A nanobody against a Priestia branched-chain amino acid aminotransferase

The starting design is a nanobody of 116 residues, modelled against a set of strands and their neighbouring loops on a branched-chain amino acid aminotransferase from Priestia.

Target: MLKENVMKMLEEKQTAQDSIELYKDEIAYINEKELIFGGSVKETDSYTRFFDAYIERVNKETEEMIAEETPSNFLDKPLSFLKENMEEFAYIESPLFEMIGVEGVTLELDDVFRYYNVLLGLKVQKKWHDVIKTYLSEQINGGKFELSFNGNDGLWDINFALDGVQGFHEGMSIGEAYKLIYTFLFNLVAQTEK

Starting nanobody: QVQLVESGGGLVQPGGRLRLSCAASGFDFEYRNMQWYRQSPGTERELVAAISKDSSDIDYGDSVKGRFTISRDNAKTTVYLEMNSLKPEDTATYYCSARIRIFTYWGRGTQVTVSS

In silico complex, binder last:
């Protein structure tokens, strides 16, 4: 559950610092849920929280890895890197995505409709279908998303156009895109709770 | 499991028409974009038409614009390709497909042959 994972993250981080640096939406969640822990939080908007991530570039057709990327270098690249390399997708694994039930996120330029496409499996129970559908419909301009539940692995297979998410702009870096994706998905998962 | 089954192919004379169908199962069809591709021997697979889940976005390959129409019936979990003014160059195996996460799923294809 998201609440338990957020509490675990807060407890793990509080040992060495005066304040834990979190995104605005994470702080809002902590306040709304009245989570009590032995420290304080400070707002950040930095994608340096992804610097411990695993990032690889993969060929779409062959599914073979082209390169493993160093986050501090790759995250600074413009998002348009993916437009210039349409035959590839970028794949990221991060403790941040893991905390919200997403093992990894694929980011690419869609071959067909030419949007920046975000592809992921979300570990949320099937009963939350209407909540997930409503969130995606309301929070993505033009409703450009795809959704299905995979009974074989128990994941929601979600594709959505990053272009339709508030905060998107063509000039953003890949790191800024991952931050936007994370906060978008964090808020979705927060709605799949009681 | 995802299954896509194409039908409606056949032999037709130039200027003729055909209607292809793709019956889909094993996923939430009403929330998935669908595509038609085709491939002739010795060529790469090419996009023919694409339709978004709610039919709000539709795209066609340049060589078929104005002649082919993609549509869908979510109640029947079926996508269609209406092909008019067929040309010998349209001869190919036609495949229905969907991209679900990182995987593209394909049907087995249906053959369309345009010949006099």
């Amino acid at each position: 559950m998201l609440k338990e994972n957020v509490m675990k993250m807060l407890e793990e981080k509080q040992t060495a610092q005066d304040s834990i640096e979190l995104y605005k939406d994470e702080i809002a969640y902590i306040n709304e849920k009245e989570l009590i822990f032995g420290g304080s939080v400070k707002e950040t908007d930095s994608y340096t929280r992804f610097f411990d991530a695993y990032i690889e570039r993969v060929n779409k057709e062959t599914e073979e890895m082209i390169a493993e990327e160093t986050p501090s270098n790759f995250l600074d690249k413009p998002l348009s890197f993916l437009k210039e390399n349409m035959e590839e997708f970028a794949y990221i694994e991060s403790p941040l995505f893991e905390m919200i039930g997403v093992e990894g996120v694929t980011l690419e330029l869609d071959d067909v409709f030419r949007y920046y496409n975000v592809l992921l499996g979300l570990k949320v129970q099937k009963k939350w279908h209407d909540v997930i559908k409503t969130y995606l419909s309301e929070q993505i301009n033009g409703g450009k998303f795809e959704l299905s539940f995979n009974g074989n692995d128990g994941l929601w297979d979600i594709n959505f156009a990053l272009d339709g998410v508030q905060g998107f702009h063509e000039g953003m870096s890949i790191g800024e895109a991952y931050k936007l994706i994370y906060t978008f998905l964090f808020n979705l998962v927060a709605q799949t709770e009681k | 499991q995802v299954q896509l089954v194409e039908s409606g192919g056949g032999l037709v004379q130039p200027g003729g028409r055909l209607r292809l169908s793709c019956a889909a199962s094993g996923f939430d069809f009403e929330y998935r974009n669908m595509q038609w591709y085709r491939q002739s021997p010795g060529t790469e697979r090419e996009l023919v038409a694409a339709i978004s889940k709610d039919s709000s976005d539709i795209d066609y390959g340049d060589s078929v614009k104005g002649r082919f129409t993609i549509s869908r019936d979510n109640a029947k979990t079926t996508v269609y390709l209406e092909m008019n003014s067929l040309k010998p160059e349209d001869t190919a195996t036609y495949y229905c497909s969907a991209r679900i996460r990182i995987f593209t799923y394909w049907g087995r294809g249906t053959q369309v042959t345009v010949s006099s």

Both chains are numbered sequentially, without an antibody numbering scheme. CDR1 lies along the target strand containing E146 and L147, CDR2 meets the loops bearing target F113 and K144, and CDR3 reaches across the strands to target E108 and D157. All structures and binding effects here are computed, not measured. Each variant is compared with the reference, the best design so far.

The first variant swaps N to K at position 33 and R to Q at position 99. N33 in CDR1 hydrogen-bonds through its backbone to target E146, and R99 in CDR3 forms a salt bridge with target E108. The pair brings a large predicted loss. The nanobody shifts to another pose, with K33 pairing with target E103 and Q99 only grazing the surface. Either swap could be responsible.

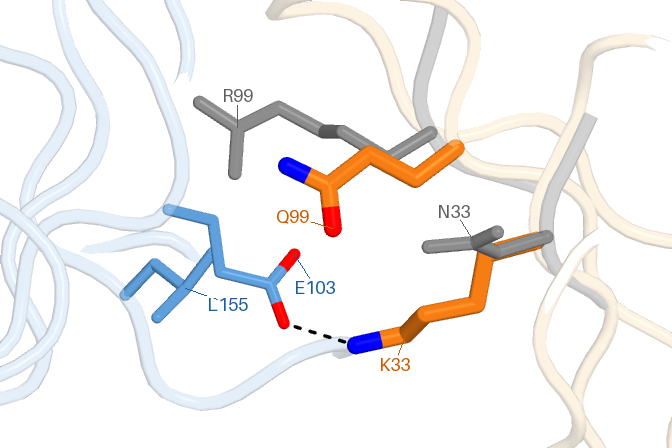
R99Q and N33K near target E103 and L155, with the old binder overlaid on the new pose, old side chains gray, new ones orange and target residues blue. In every panel, a dashed line is a polar contact in that particular model; the description keeps to bonds found in a majority of the models.

Next comes Y to V at position 31. This CDR1 tyrosine rests against target H129, K133 and L147 and shares a backbone hydrogen bond with L147. Predicted affinity is much lower, and the model finds no reliable placement. Valine is probably too short to span the space between strand and helix.

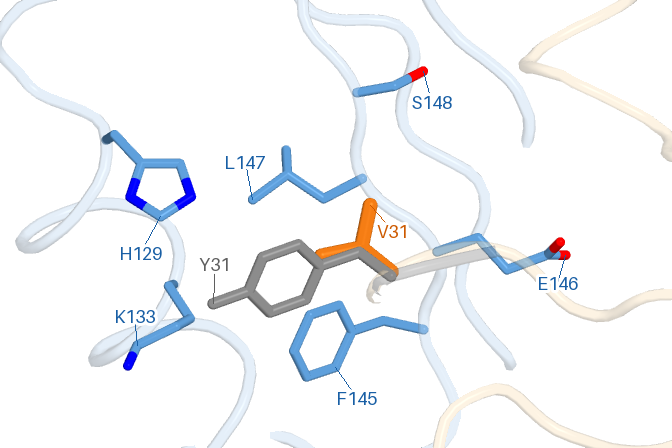
Y31V overlaid on the earlier pose, near target H129, K133 and L147.

Its neighbour is swapped from R to Y at position 32. The arginine forms a salt bridge with target E146 and hydrogen bonds with S148, N159 and the D157 backbone. The swap is expected to hurt badly. No convincing complex emerges, perhaps because a rigid ring fits poorly among these polar groups.

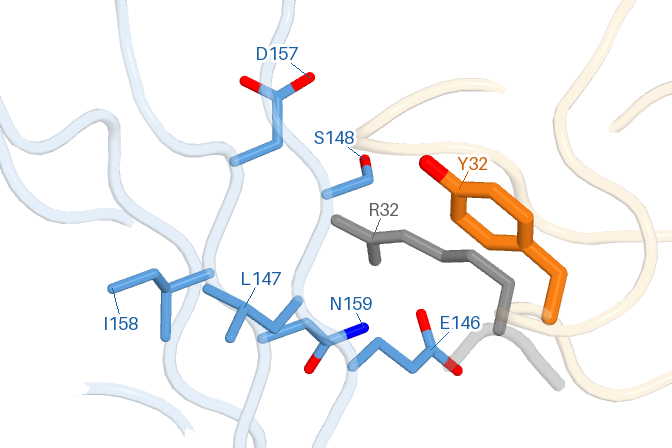
R32Y with target E146, S148, D157 and N159.

Another variant combines N to R at position 33 with R to I at position 101. N33 contacts target E146, while R101 in CDR3 lies over target L120 and G121 and pairs with D153 and D157. The predicted loss is large, and the pose becomes uncertain. Two contact sites change together, so their effects cannot be separated.

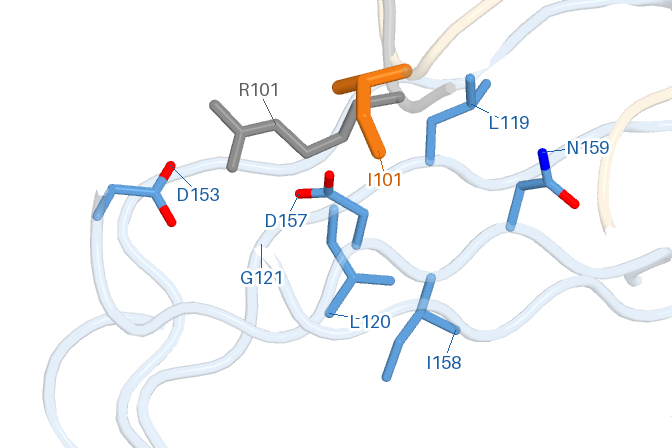
R101I with target L120, G121, D153 and D157.

In CDR2, the swap is K to R at position 53. The lysine touches target F145 and hydrogen-bonds to the backbone of G143 and F145. Predicted affinity is higher, and this variant becomes the reference. Arginine keeps the same partners, so the contacts alone do not explain the gain, though its guanidinium group may reach the backbone carbonyls with better geometry.

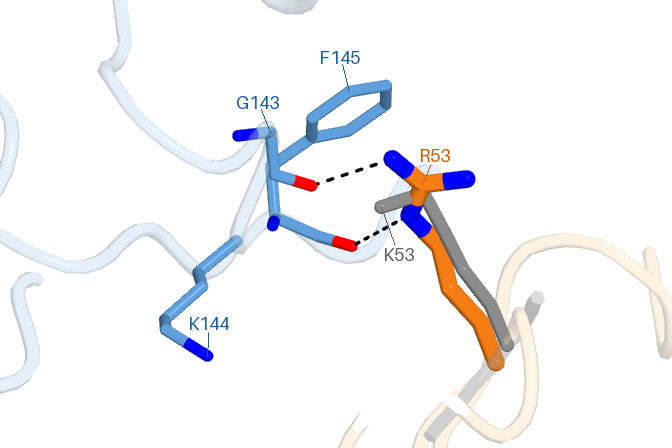
K53R with target G143, K144 and F145.

The swap T to D at position 104 alters a CDR3 residue with no lasting target contact. Predicted affinity is essentially unchanged, and the threonine stays. Aspartate also finds no partner, which probably explains why the added charge matters little.

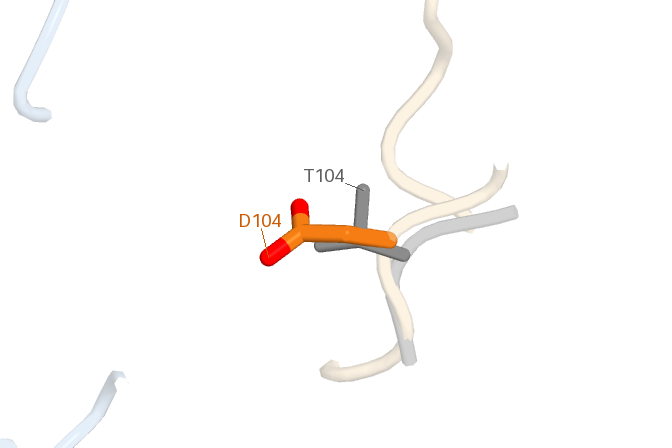
T104D, with no target residue close enough to draw.

Now consider R to T at position 101. In the current reference, the arginine lies on target L120 and G121, pairs with D157 and hydrogen-bonds through its backbone to N159. The swap is predicted to destabilize the complex severely. The nanobody has no well-defined position, plausibly because threonine supplies neither the reach nor the charge.

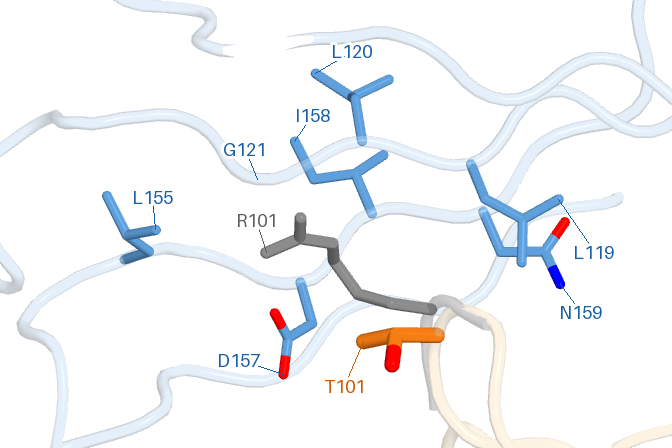
R101T with target L120, G121, D157 and N159.

The same arginine, with the same contacts, is then swapped from R to L at position 101. This gives a predicted loss, though a smaller one. Leucine lies against target L119, L120 and D157 but cannot form the salt bridge. It seems to replace some of the arginine's nonpolar contact and none of its electrostatic contribution.

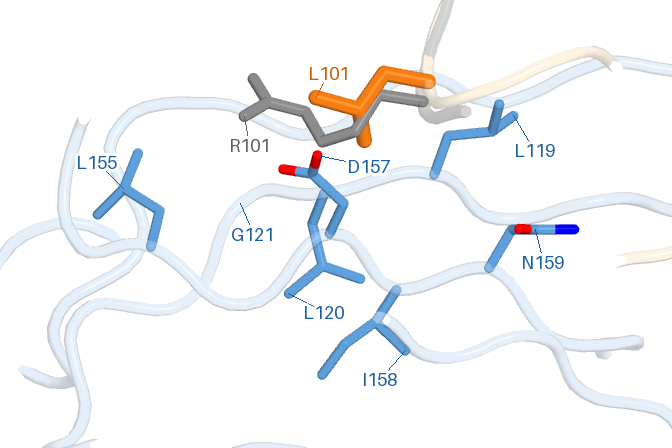
R101L with target L119, L120 and D157.

One step along CDR3, I to G at position 102 removes a side chain that rests on target F89 and T106. This is expected to hurt. Glycine makes only glancing contact. Binder R99 and R101 pick up interactions, including an R101 salt bridge with target D153, but these apparently do not repay the lost packing and added loop flexibility.

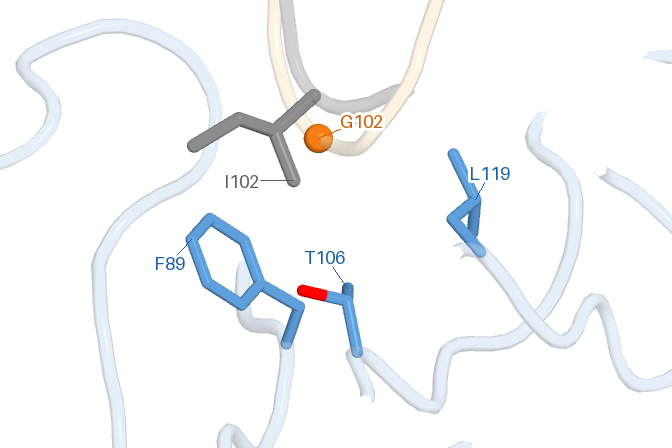
I102G with target F89, T106 and L119.

Back in CDR2, D to E at position 59 lengthens a residue that touches target F113. The swap is expected to help, and it joins R53 in the reference. Glutamate reaches target V112 as well as F113. With charge unchanged, the extra methylene probably improves packing against this hydrophobic loop.

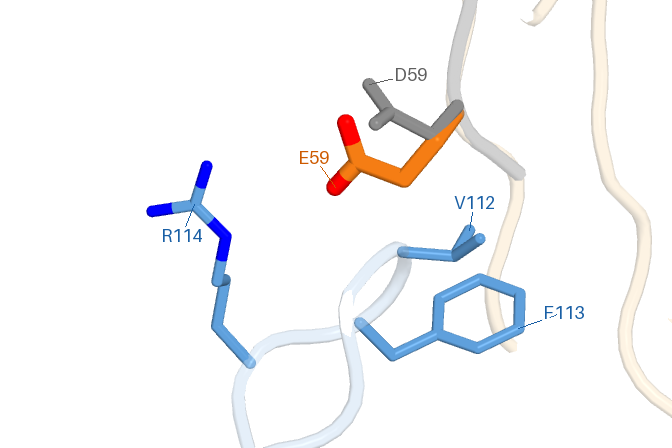
D59E with target V112, F113 and R114.

The swap N to S at position 33 shortens a residue that now hydrogen-bonds to target E146 through both backbone and side chain. Predicted affinity falls sharply, with no dependable pose. Serine is polar too, so the length and shape of the asparagine amide seem to matter.

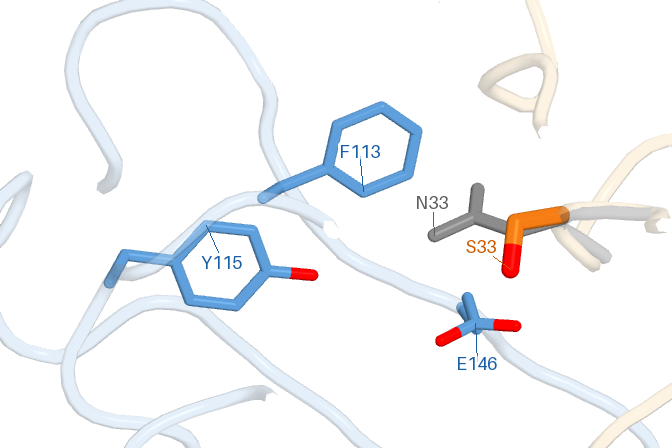
N33S overlaid on the earlier pose, near target F113, Y115 and E146.

With R to K at position 99, the residue in question is the salt-bridge partner of target E108. The prediction hardly moves, and the reference keeps arginine. Lysine preserves the bridge, although binder I102 loses contact with target F89. Either positive side chain appears adequate here.

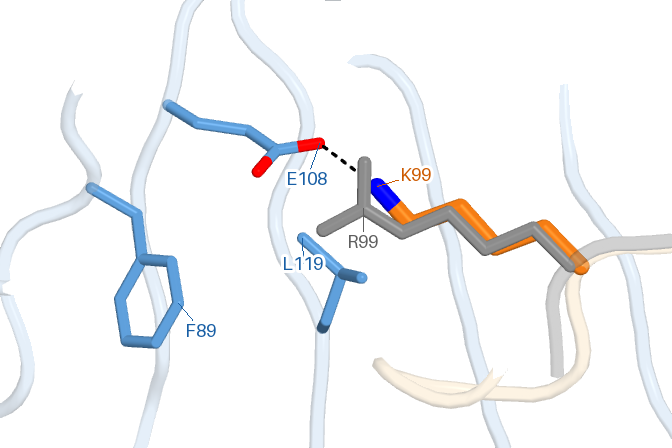
R99K with target F89, E108 and L119.

A further variant makes the swap R to W at position 101, replacing the arginine that covers target L120 and G121 and pairs with D157. A large predicted loss follows. Tryptophan touches target L119, L120 and D157 without a salt bridge. Binder N33 gains contact with target F113, but binder D28 loses target S148 and F149, and Y31 loses target H129. The bulky ring may lever CDR1 out of place.

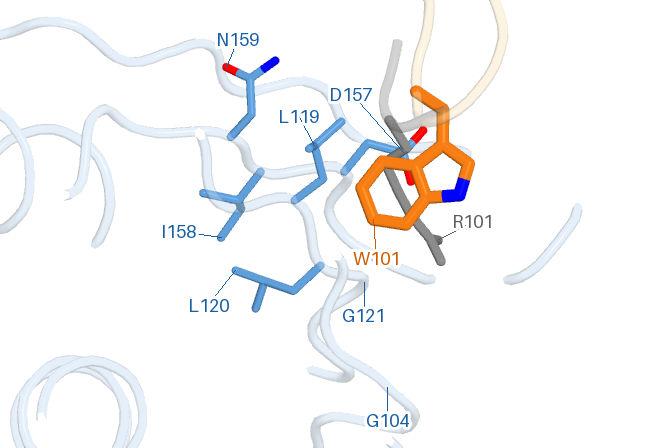
R101W with target L119, L120, G121 and D157.

The next variant pairs N to R at position 33 with D to W at position 57. N33 bonds to target E146, while D57 in CDR2 touches target F113 and forms a salt bridge with K144. Together they are predicted to destabilize the complex greatly. The pose changes, with R33 pairing with target E103 and W57 finding no stable contact. Lysine at 33 found the same glutamate, hinting that a long positive side chain there favors another arrangement, though neither was tested alone.

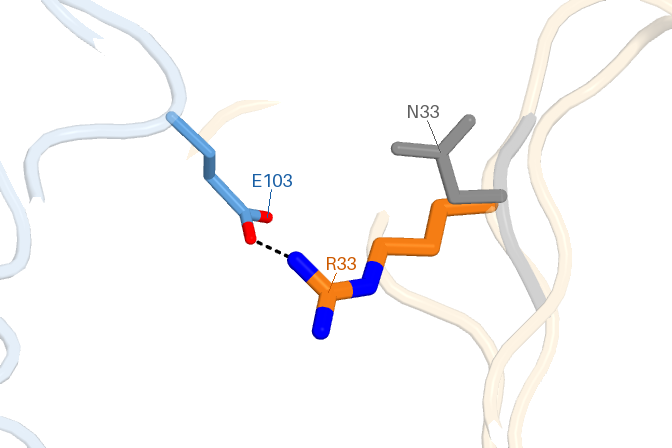
N33R near target E103, with the old binder overlaid on the new pose.

Two conservative swaps follow, D to N at position 28 and I to L at position 51. D28 in CDR1 touches target S148 and hydrogen-bonds to the F149 backbone, while I51 in CDR2 only brushes target F113. Predicted affinity is far lower, and the model cannot place the nanobody with confidence. A weaker hydrogen bond at 28 or altered support for CDR2 could each be the cause.

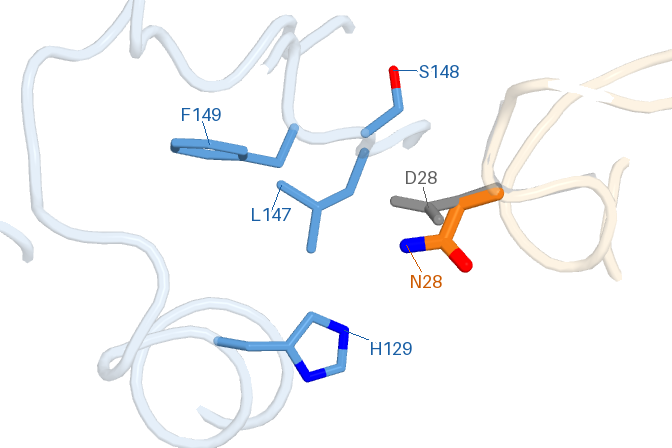
D28N overlaid on the earlier pose, near target S148 and F149.

The swap S to G at position 52 trims a CDR2 residue that just grazes target F113. It is expected to hurt. Glycine grazes the same ring, and binder N33 gains contact with it. The contacts do not account for the loss, though glycine may loosen the loop.

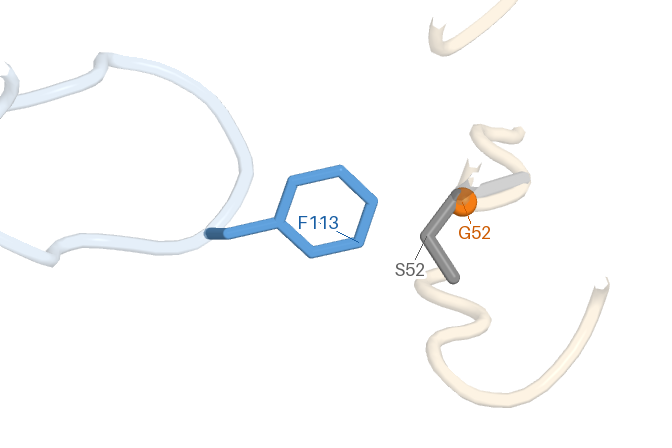
S52G with target F113.

Another variant joins R to Q at position 32 with R to K at position 99. R32 pairs with target E146 and hydrogen-bonds to S148, N159 and the D157 backbone, while R99 pairs with target E108. The result is a predicted gain, and both swaps are kept. Q32 gives up those bonds but still lies against target E146 and now hydrogen-bonds to the L147 backbone, while K99 retains its bridge. Binder N33, R101 and I102 add contacts with target F113, E103 and L119 respectively, and I102 leaves target F89. Since K99 alone was neutral, Q32 probably drives the gain, alone or together with it. The salt bridge at 32 is thus dispensable, suggesting that tyrosine's problem was shape.

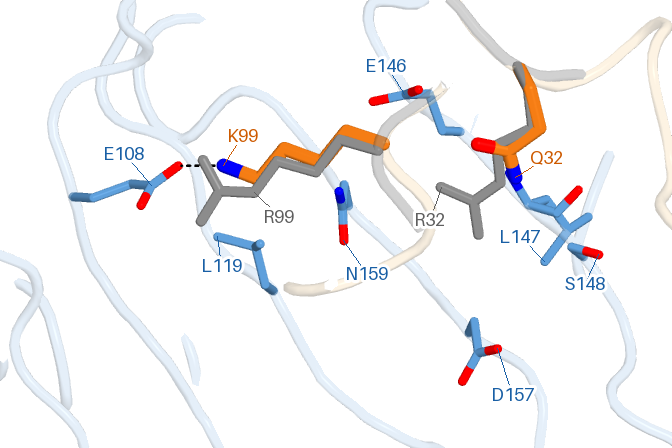
R32Q and R99K with target E108, E146, L147 and D157.

This variant is the best overall. It carries Q32, R53, E59 and K99, has a confidently modelled interface, and its predicted affinity is much higher than that of the starting design.

Final nanobody: QVQLVESGGGLVQPGGRLRLSCAASGFDFEYQNMQWYRQSPGTERELVAAISRDSSDIEYGDSVKGRFTISRDNAKTTVYLEMNSLKPEDTATYYCSAKIRIFTYWGRGTQVTVSS

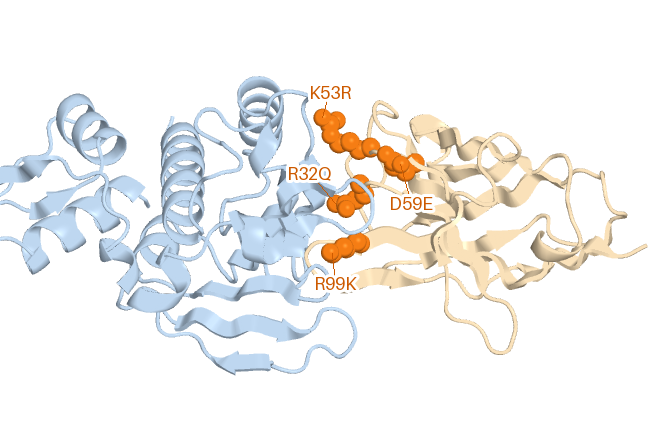
The whole final complex, with the target pale blue, the binder pale orange and side chains that differ from the start as orange spheres.

The predictions favor a binder that fits closely along the target strand from F145 to F149. This calls for a large aromatic residue at 31, a flexible polar one such as glutamine at 32, and asparagine at 33. In CDR2 they favor arginine at 53 for the target's backbone carbonyls and glutamate at 59 beside target F113. D28 and D57 keep their polar contacts, though neither was tested alone. CDR3 does best with either positive side chain at 99 for target E108, arginine at 101 for target D157, and a hydrophobic side chain at 102.

The changes to avoid are a small residue at 31, an aromatic ring at 32, shorter or long positive side chains at 33, uncharged replacements at 101, and glycine at 52 or 102.